The target is a HAD domain-containing protein from Rhodocyclales.

Target sequence: MILFLDFDGVLHPETIERESELLCCRTHLWAVLEAVPTVEVVFTTTWRRKYRVEELVNLVTVGGGEHLANRFVGATPEVLRNEFGDTYRCREMECLAWLNGNGQSSREWVAVDDMAYWFSFPQPRLVLIDPATGLTANDVDRIVALLRNIE

Starting minibinder sequence: GEEARRERAERIAAKIETLLAQAREILDYAEEHELTEEELRQAYTALTEHLKLIRGLIIELAGLNPEAAAEFLAIWSAFKAEFEEYKRSQ

Predicted structure:
């Protein structure tokens, strides 16, 4: 089972006032990983353009999640925008490209993201997060239920 | 030259067809299922963005292949009317 993970609007609210708020919701991510030990995480975040995967892992596990570091297994490729600039399904295509490129085309997956338009409609594998808050305890329950139902 | 313009027109036409097919899938799903309020917002957003992009591509195509653009405009207009009717029924 693969969990495709966004950062902005997910691990922190889309709008923050202080740098200390960056990744403040990561404890909720840790709760998901603890509740479903078989899930592995792949980064979809635009932060993957700036940081190496190892750096992203350190950023999301600091402060109590370090024992979960081996649960993070990569980052999606960037699917270049075509000459027309349309973005429908753009992140979904990056997720599928990662699965295909890693010989895991049949592997079950979910995505945790705040941008519905970047995925197909409908997409039952998308857990849509409110970017005003980022991940909440209720969202942990929603994600765990989905992961267990697909399993 | 002429070859470049023809090639561009063909790429635009192919993109319009892709976007129309995606819009059709979204609307067909919405018509066949009872959507939640959240699902309705997602469908409306996706359909609105598709129709907007398709319209812009049809305008560009009209400068390269007016006949093809007119054909797509008829299809787009019929689809838009279906979408507007769906919205009124909700």

All structures and binding outcomes described here are computed predictions, not measurements.

Round 1 introduces Lys15Tyr in the binder's first helix and Thr45Asn in its second, and predicted binding is improved. Tyr15 stays against target Phe84 and replaces the lysine's salt bridge to target Asp86 with a hydrogen bond. Thr45 has no lasting contact, whereas Asn45 hydrogen-bonds to the target backbone at Asp114 and Ala116 and rests against target Ala116 and Leu128. An amide suits exposed backbone because it can both donate and accept hydrogen bonds, but either mutation could account for the gain. Both enter the baseline, the best design so far.

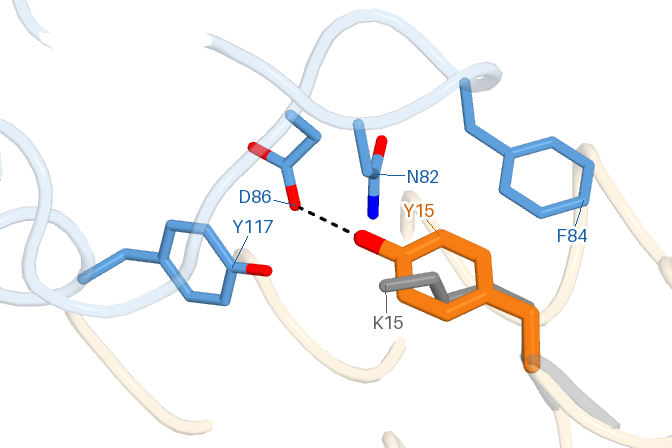
Lys15Tyr near target Asn82, Phe84 and Asp86, with the old binder laid onto the new pose, the old side chain gray, the new one orange and target residues blue. Each close-up shows one of several predicted models, with close polar atoms joined by dashes; the text counts only contacts that most of the models share.

Round 2 combines the reversal Tyr15Lys with Glu38Gln. Predicted binding is sharply reduced. Lys15 recovers its salt bridge to target Asp86, while the neutral Gln38 gives up a salt bridge to target Arg142 and only grazes the surface. The cost may come from losing the ring, the charge pair or both. The baseline keeps Tyr15 and Glu38.

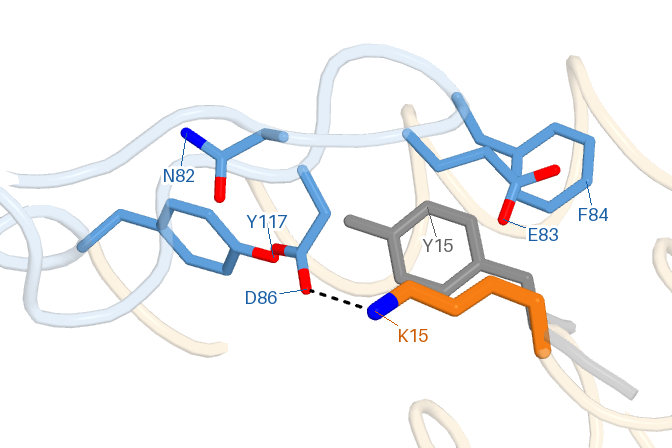
Tyr15Lys beside target Phe84 and Asp86.

In round 3, Arg41Lys and His50Asn leave predicted binding essentially unchanged. Lys41 still places a positive charge near target Arg142. His50 lies against target Tyr88 and Tyr117, but the smaller Asn50 hardly reaches even the latter. This suggests that the polar histidine ring gains little from those contacts. Neither mutation is kept.

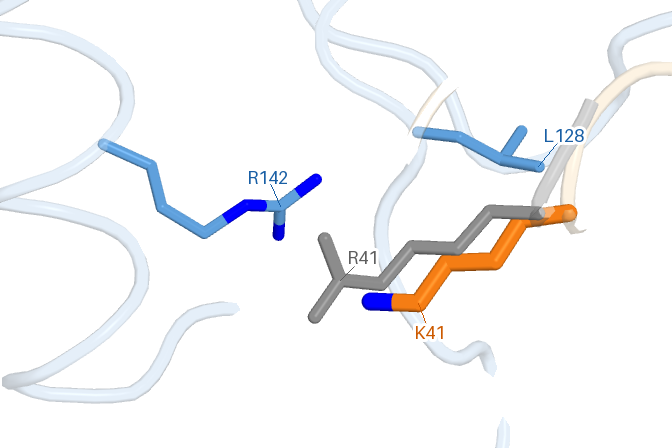
Arg41Lys with target Leu128 and Arg142.

Round 4 tests Gln42His with Leu53Met, and predicted binding is again about the same. Gln42 hydrogen-bonds to the target backbone at Gln123 and Leu126, while His42 bonds to it at Ala116, Phe119 and Ser120. Position 53 moves its packing from target Tyr117 to Phe84 and Asp86. These appear to be exchanges of similar overall value, and the baseline stands.

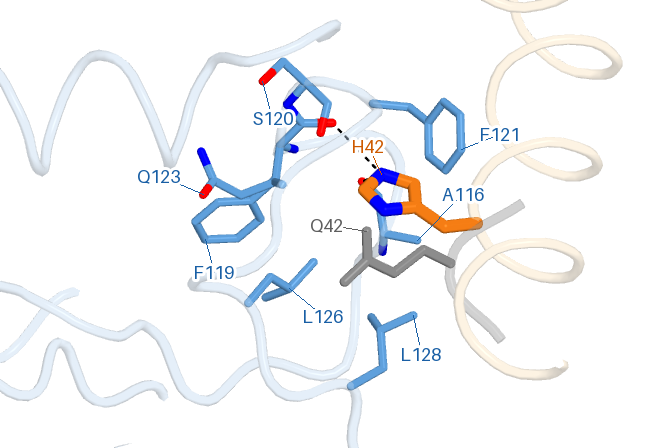
Gln42His among target Ala116, Phe119, Ser120, Phe121, Gln123 and Leu126.

With Arg41Gln and Glu49Asp in round 5, predicted binding is greatly reduced. Gln41 removes a like charge near target Arg142, but also loses the arginine's packing there. Glu49 lies across target Met115 and Tyr117, whereas aspartate, one methylene shorter, retains only Tyr117. Since the charge at 49 is conserved, lost reach is a plausible cause, although the change at 41 may contribute. Both are discarded.

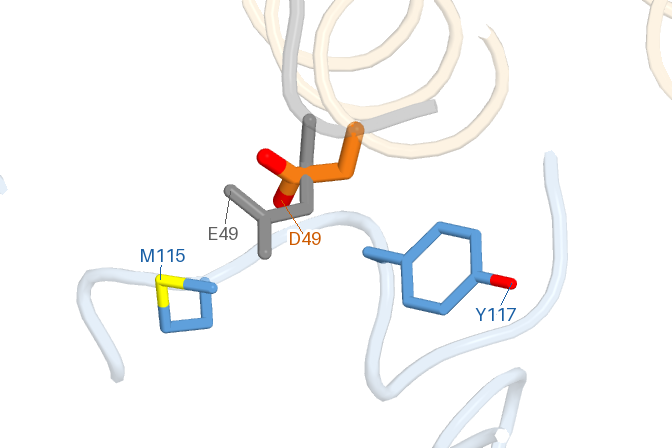
Glu49Asp next to target Met115 and Tyr117.

Round 6 brings Ala4Glu and His50Phe, which together improve predicted binding. Position 4 makes no persistent contact with the target before or after. Phe50 meets the same target residues as histidine, Tyr88 and Tyr117, so the difference may lie in the character of the ring: phenylalanine packs against aromatic neighbors without burying polar nitrogens. An indirect effect of Glu4 cannot be excluded. Both mutations join the baseline.

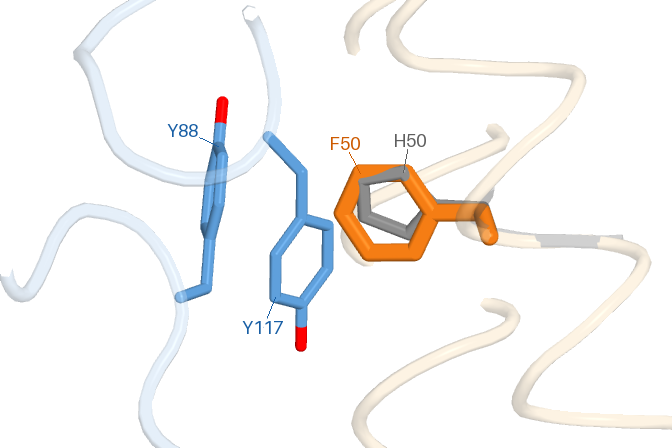
His50Phe with target Tyr88 and Tyr117.

Round 7 makes the single mutation Glu49Met, and predicted binding is improved. Methionine covers target Met115 and Tyr117 just as glutamate does. It probably suits this largely nonpolar patch because it offers similar reach without a carboxylate that must shed water. Elsewhere, binder Asn45 gains packing against target Met115, and binder Tyr15 loses hydrogen bonds to target Asn82 and Asp86, which suggests that those bonds are dispensable. Met49 is carried forward.

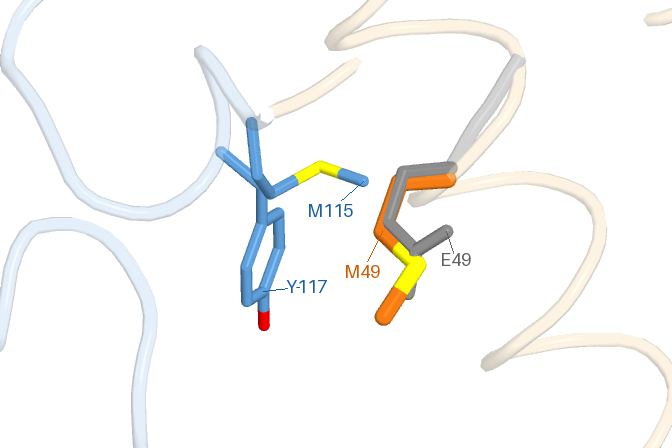
Glu49Met against target Met115 and Tyr117.

Glu38Asp, in round 8, leaves predicted binding unchanged. The shorter acid still forms the salt bridge to target Arg142, whose long, flexible side chain can presumably accommodate either partner. Glu38 stays in the baseline.

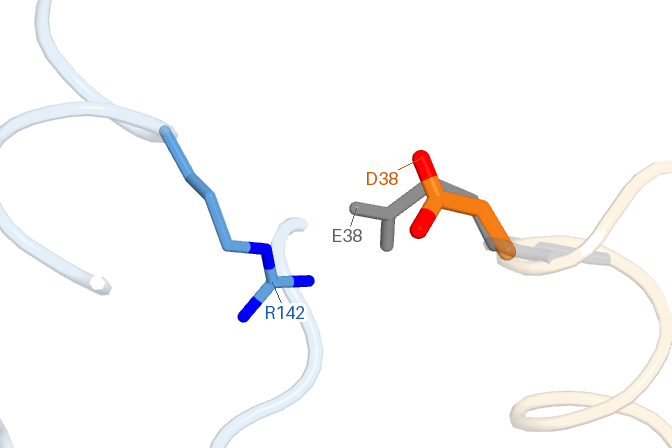
Glu38Asp opposite target Arg142.

Round 9 pairs Glu39Asp with Phe50Val, and predicted binding is reduced. Glu39 rests on target Pro122, which Asp39 only brushes. Val50 keeps contact with target Tyr117 but loses Tyr88. A small branched side chain probably cannot replace the broad nonpolar face of phenylalanine, although the shortening at 39 may share the blame. New contacts elsewhere, including a hydrogen bond from binder Gln22 to target Tyr117, do not make up the loss, and the pair is dropped.

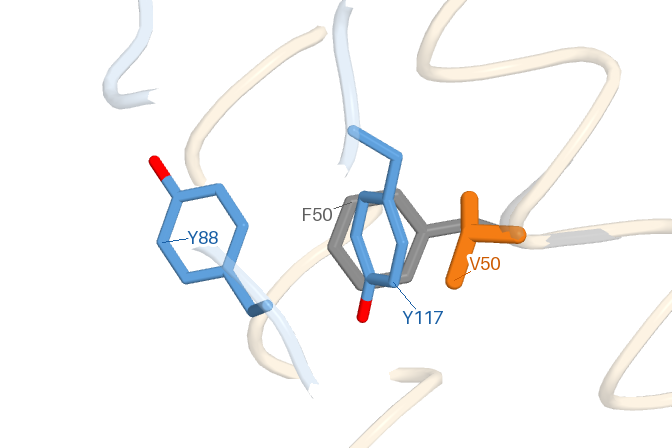
Phe50Val near target Tyr88 and Tyr117.

In round 10, Tyr15Glu and Ile26His produce no clear change in predicted binding. Position 15 leaves target Phe84, forming instead a salt bridge to target Arg81 and packing against Asp86. His26 keeps the contact with target Phe121 and adds packing and a hydrogen bond to target Tyr88. Meanwhile, binder Arg8 and Arg11 lose their salt bridges to target Glu83. Gains and losses seem to cancel, and the baseline is retained.

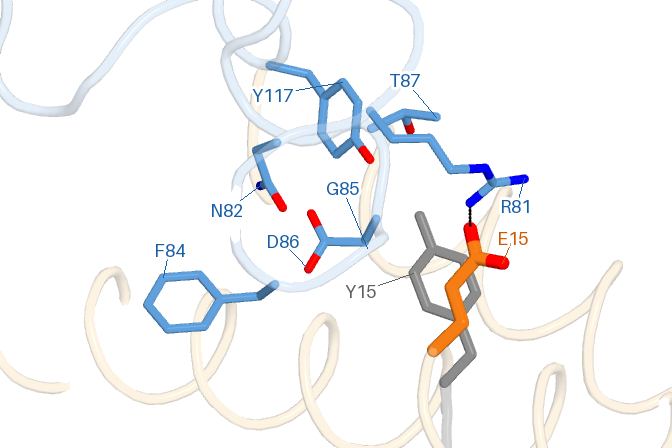
Tyr15Glu beside target Arg81, Phe84 and Asp86.

Round 11 applies Ile12Val and Arg41Met, and predicted binding holds level. Valine still reaches target Phe84. Met41 takes away the positive charge near target Arg142 but makes only a glancing contact with target Leu128. Relieving that repulsion brings no evident benefit here, perhaps because water already screens it. Neither mutation is adopted.

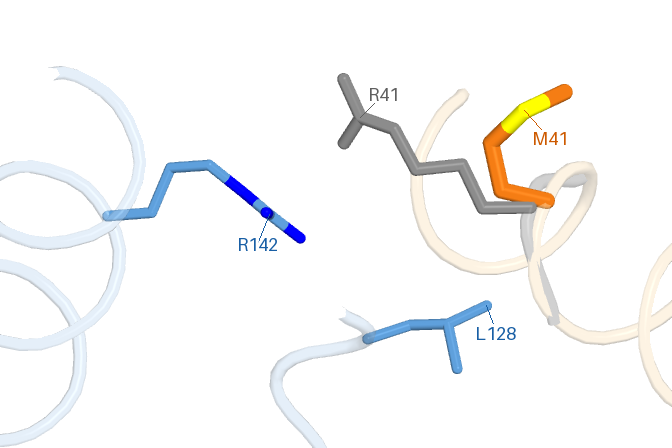
Arg41Met near target Leu128 and Arg142.

After Tyr15Trp and Glu38Lys in round 12, predicted binding is about the same. The larger Trp15 keeps target Phe84 and spreads onto Asn82 and Thr87. Lys38 forfeits the salt bridge to target Arg142 but hydrogen-bonds to the target backbone at Pro124 and Leu126. The salt bridge also lost in round 2 is therefore not indispensable, at least when other contacts are available to compensate. The baseline remains as it is.

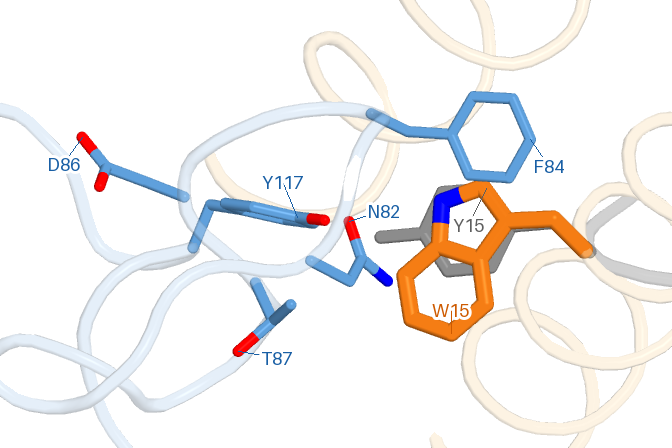
Tyr15Trp with target Asn82, Phe84 and Thr87.

Round 13 tests Leu57Trp alone, with predicted binding unchanged. Both side chains lie against target Phe84, and the bulkier ring finds no additional partner. Binder Ile12 loses its own contact with that phenylalanine, and binder Arg8 its salt bridge to target Glu83, so the added bulk may simply redistribute contacts. Leu57 is retained.

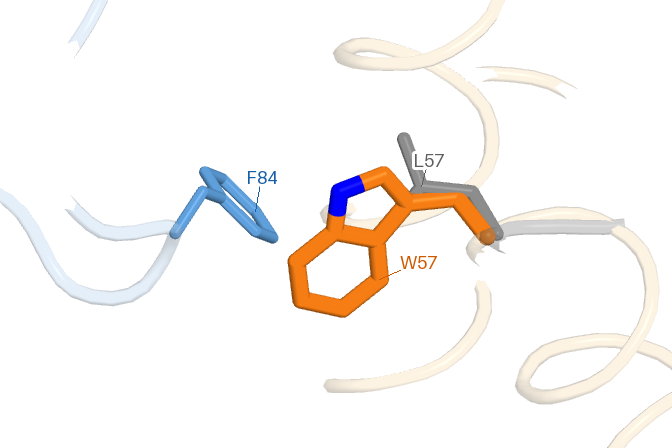
Leu57Trp against target Phe84.

Round 14 places Gln42Arg and Ala43Trp side by side, and predicted binding is strongly reduced. Arg42 still packs against target Ala116, Phe121 and Leu126, but it loses the glutamine's backbone hydrogen bonds and brings a positive charge near target Arg142. Trp43 meets only target Phe121, as alanine does, despite its much greater size. A partly buried charge, crowding around that target ring or both could explain the result. Neither mutation is carried forward.

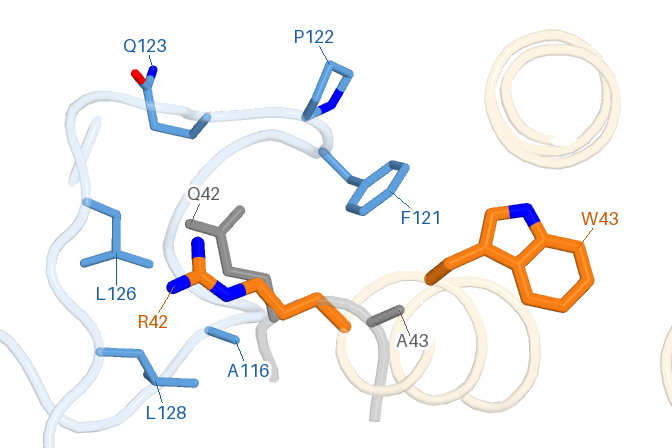
Gln42Arg and Ala43Trp among target Ala116, Phe121, Gln123 and Leu126.

Ile12Met and Tyr15Phe, in round 15, make no appreciable difference to predicted binding. Both positions continue to press against target Phe84, and Phe15 also touches target Asn82. The tyrosine hydroxyl makes no hydrogen bond to the target in this baseline, which may be why its removal is tolerated. The baseline keeps Ile12 and Tyr15.

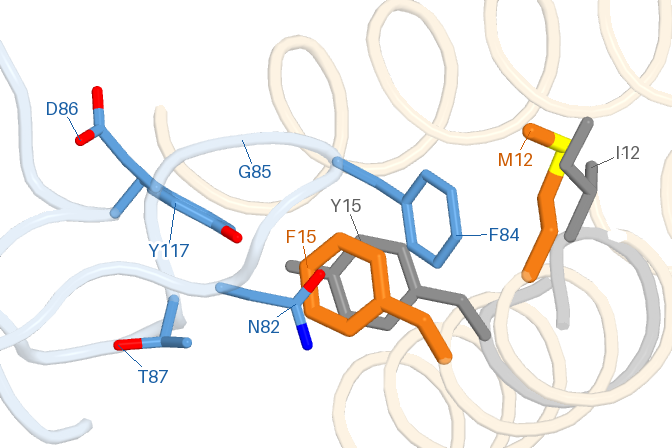
Tyr15Phe and Ile12Met near target Asn82, Phe84 and Asp86.

Round 16 combines Tyr29Phe with Asn45Ser, and predicted binding is unchanged. Phe29 preserves the packing against target Phe121 and Pro122. Ser45 keeps the hydrogen bond to the backbone of target Ala116, but loses the one to Asp114 along with the asparagine's packing. A small polar residue that still reaches the backbone may thus be sufficient. The pair is set aside.

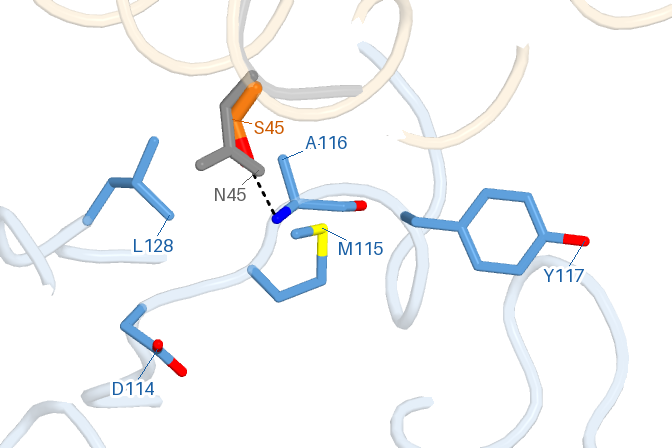
Asn45Ser beside target Asp114, Met115, Ala116 and Leu128.

In round 17, Tyr29Leu leaves predicted binding much as it is. Leucine holds on to target Phe121 but no longer reaches Pro122. Nonpolar contact with the phenylalanine appears to be enough here, without any need for an aromatic binder residue. Tyr29 remains.

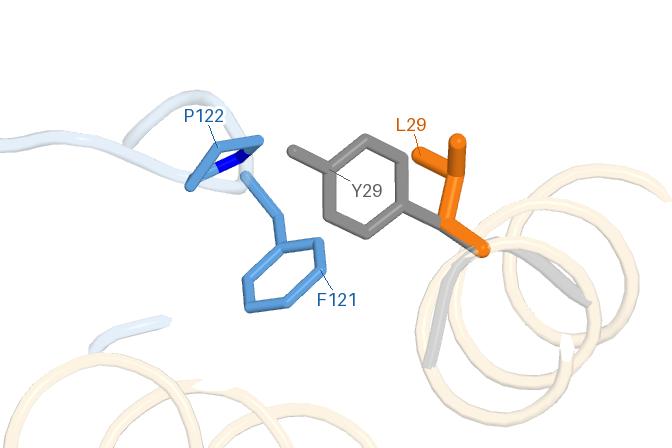
Tyr29Leu with target Phe121 and Pro122.

Round 18 introduces Gln42Asn and Met49Tyr, and predicted binding shows no real change. Asn42 loses the backbone hydrogen bonds to target Gln123 and Leu126, and packs against target Phe121 and Leu128. Tyr49 spans target Met115 and Tyr117 as methionine does. Unless the tyrosine masks a loss, the hydrogen bonds at 42 are not essential, which points toward charge or bulk as the problem in round 14. Neither mutation is kept.

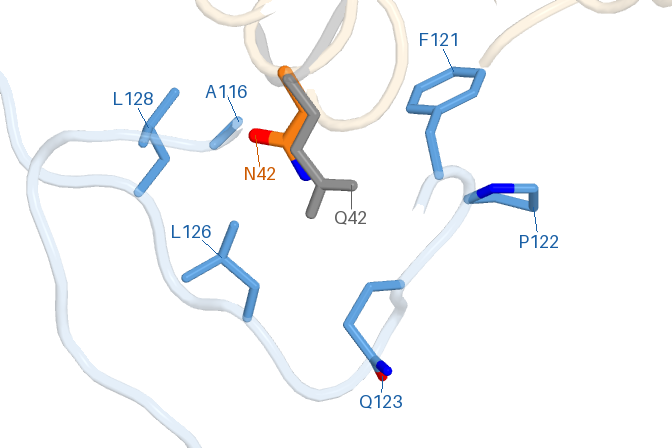
Gln42Asn among target Phe121, Gln123, Leu126 and Leu128.

The best design is the baseline established in round 7, which carries Ala4Glu, Lys15Tyr, Thr45Asn, Glu49Met and His50Phe. Its predicted binding is greatly improved over the start, and its interface is modelled with confidence.

Final minibinder sequence: GEEERRERAERIAAYIETLLAQAREILDYAEEHELTEEELRQAYNALTMFLKLIRGLIIELAGLNPEAAAEFLAIWSAFKAEFEEYKRSQ

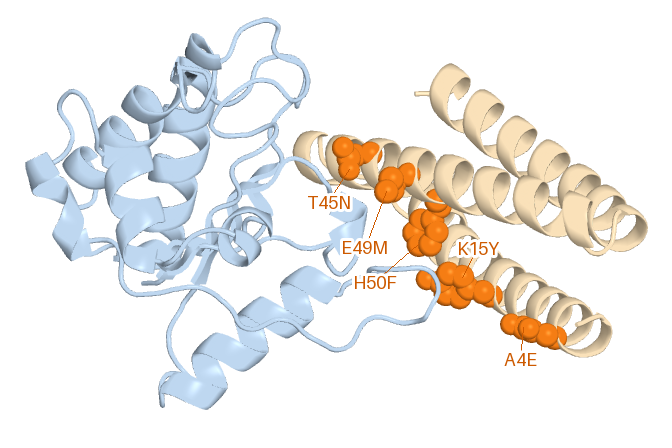
The whole final complex, with the target pale blue, the binder pale orange and the side chains that differ from the start as orange spheres.

The predictions favor a binder whose second helix covers target Tyr88, Met115 and Tyr117 with sizeable, uncharged side chains. The clearest case is position 49, where methionine by itself improves on glutamate and tyrosine appears acceptable. Phenylalanine is the preferred residue at 50. Nearby, neutral polar side chains at 42 and 45, such as glutamine and asparagine, suit the target's exposed backbone. Target Phe121 is surrounded by binder Ile26, a leucine or aromatic residue at 29, and the small Ala43. Target Phe84 takes nonpolar partners of varied size at binder positions 12 and 57 and an aromatic ring at 15, although glutamate there is tolerated alongside His26. Either acid at 38 pairs with target Arg142.

The changes the predictions disfavor all come from paired mutations, so the responsibility within each pair is uncertain. They are shortening 49 to aspartate with glutamine at 41, shrinking 50 to valine with aspartate at 39, placing arginine at 42 beside tryptophan at 43, and returning 15 to lysine while neutralizing 38.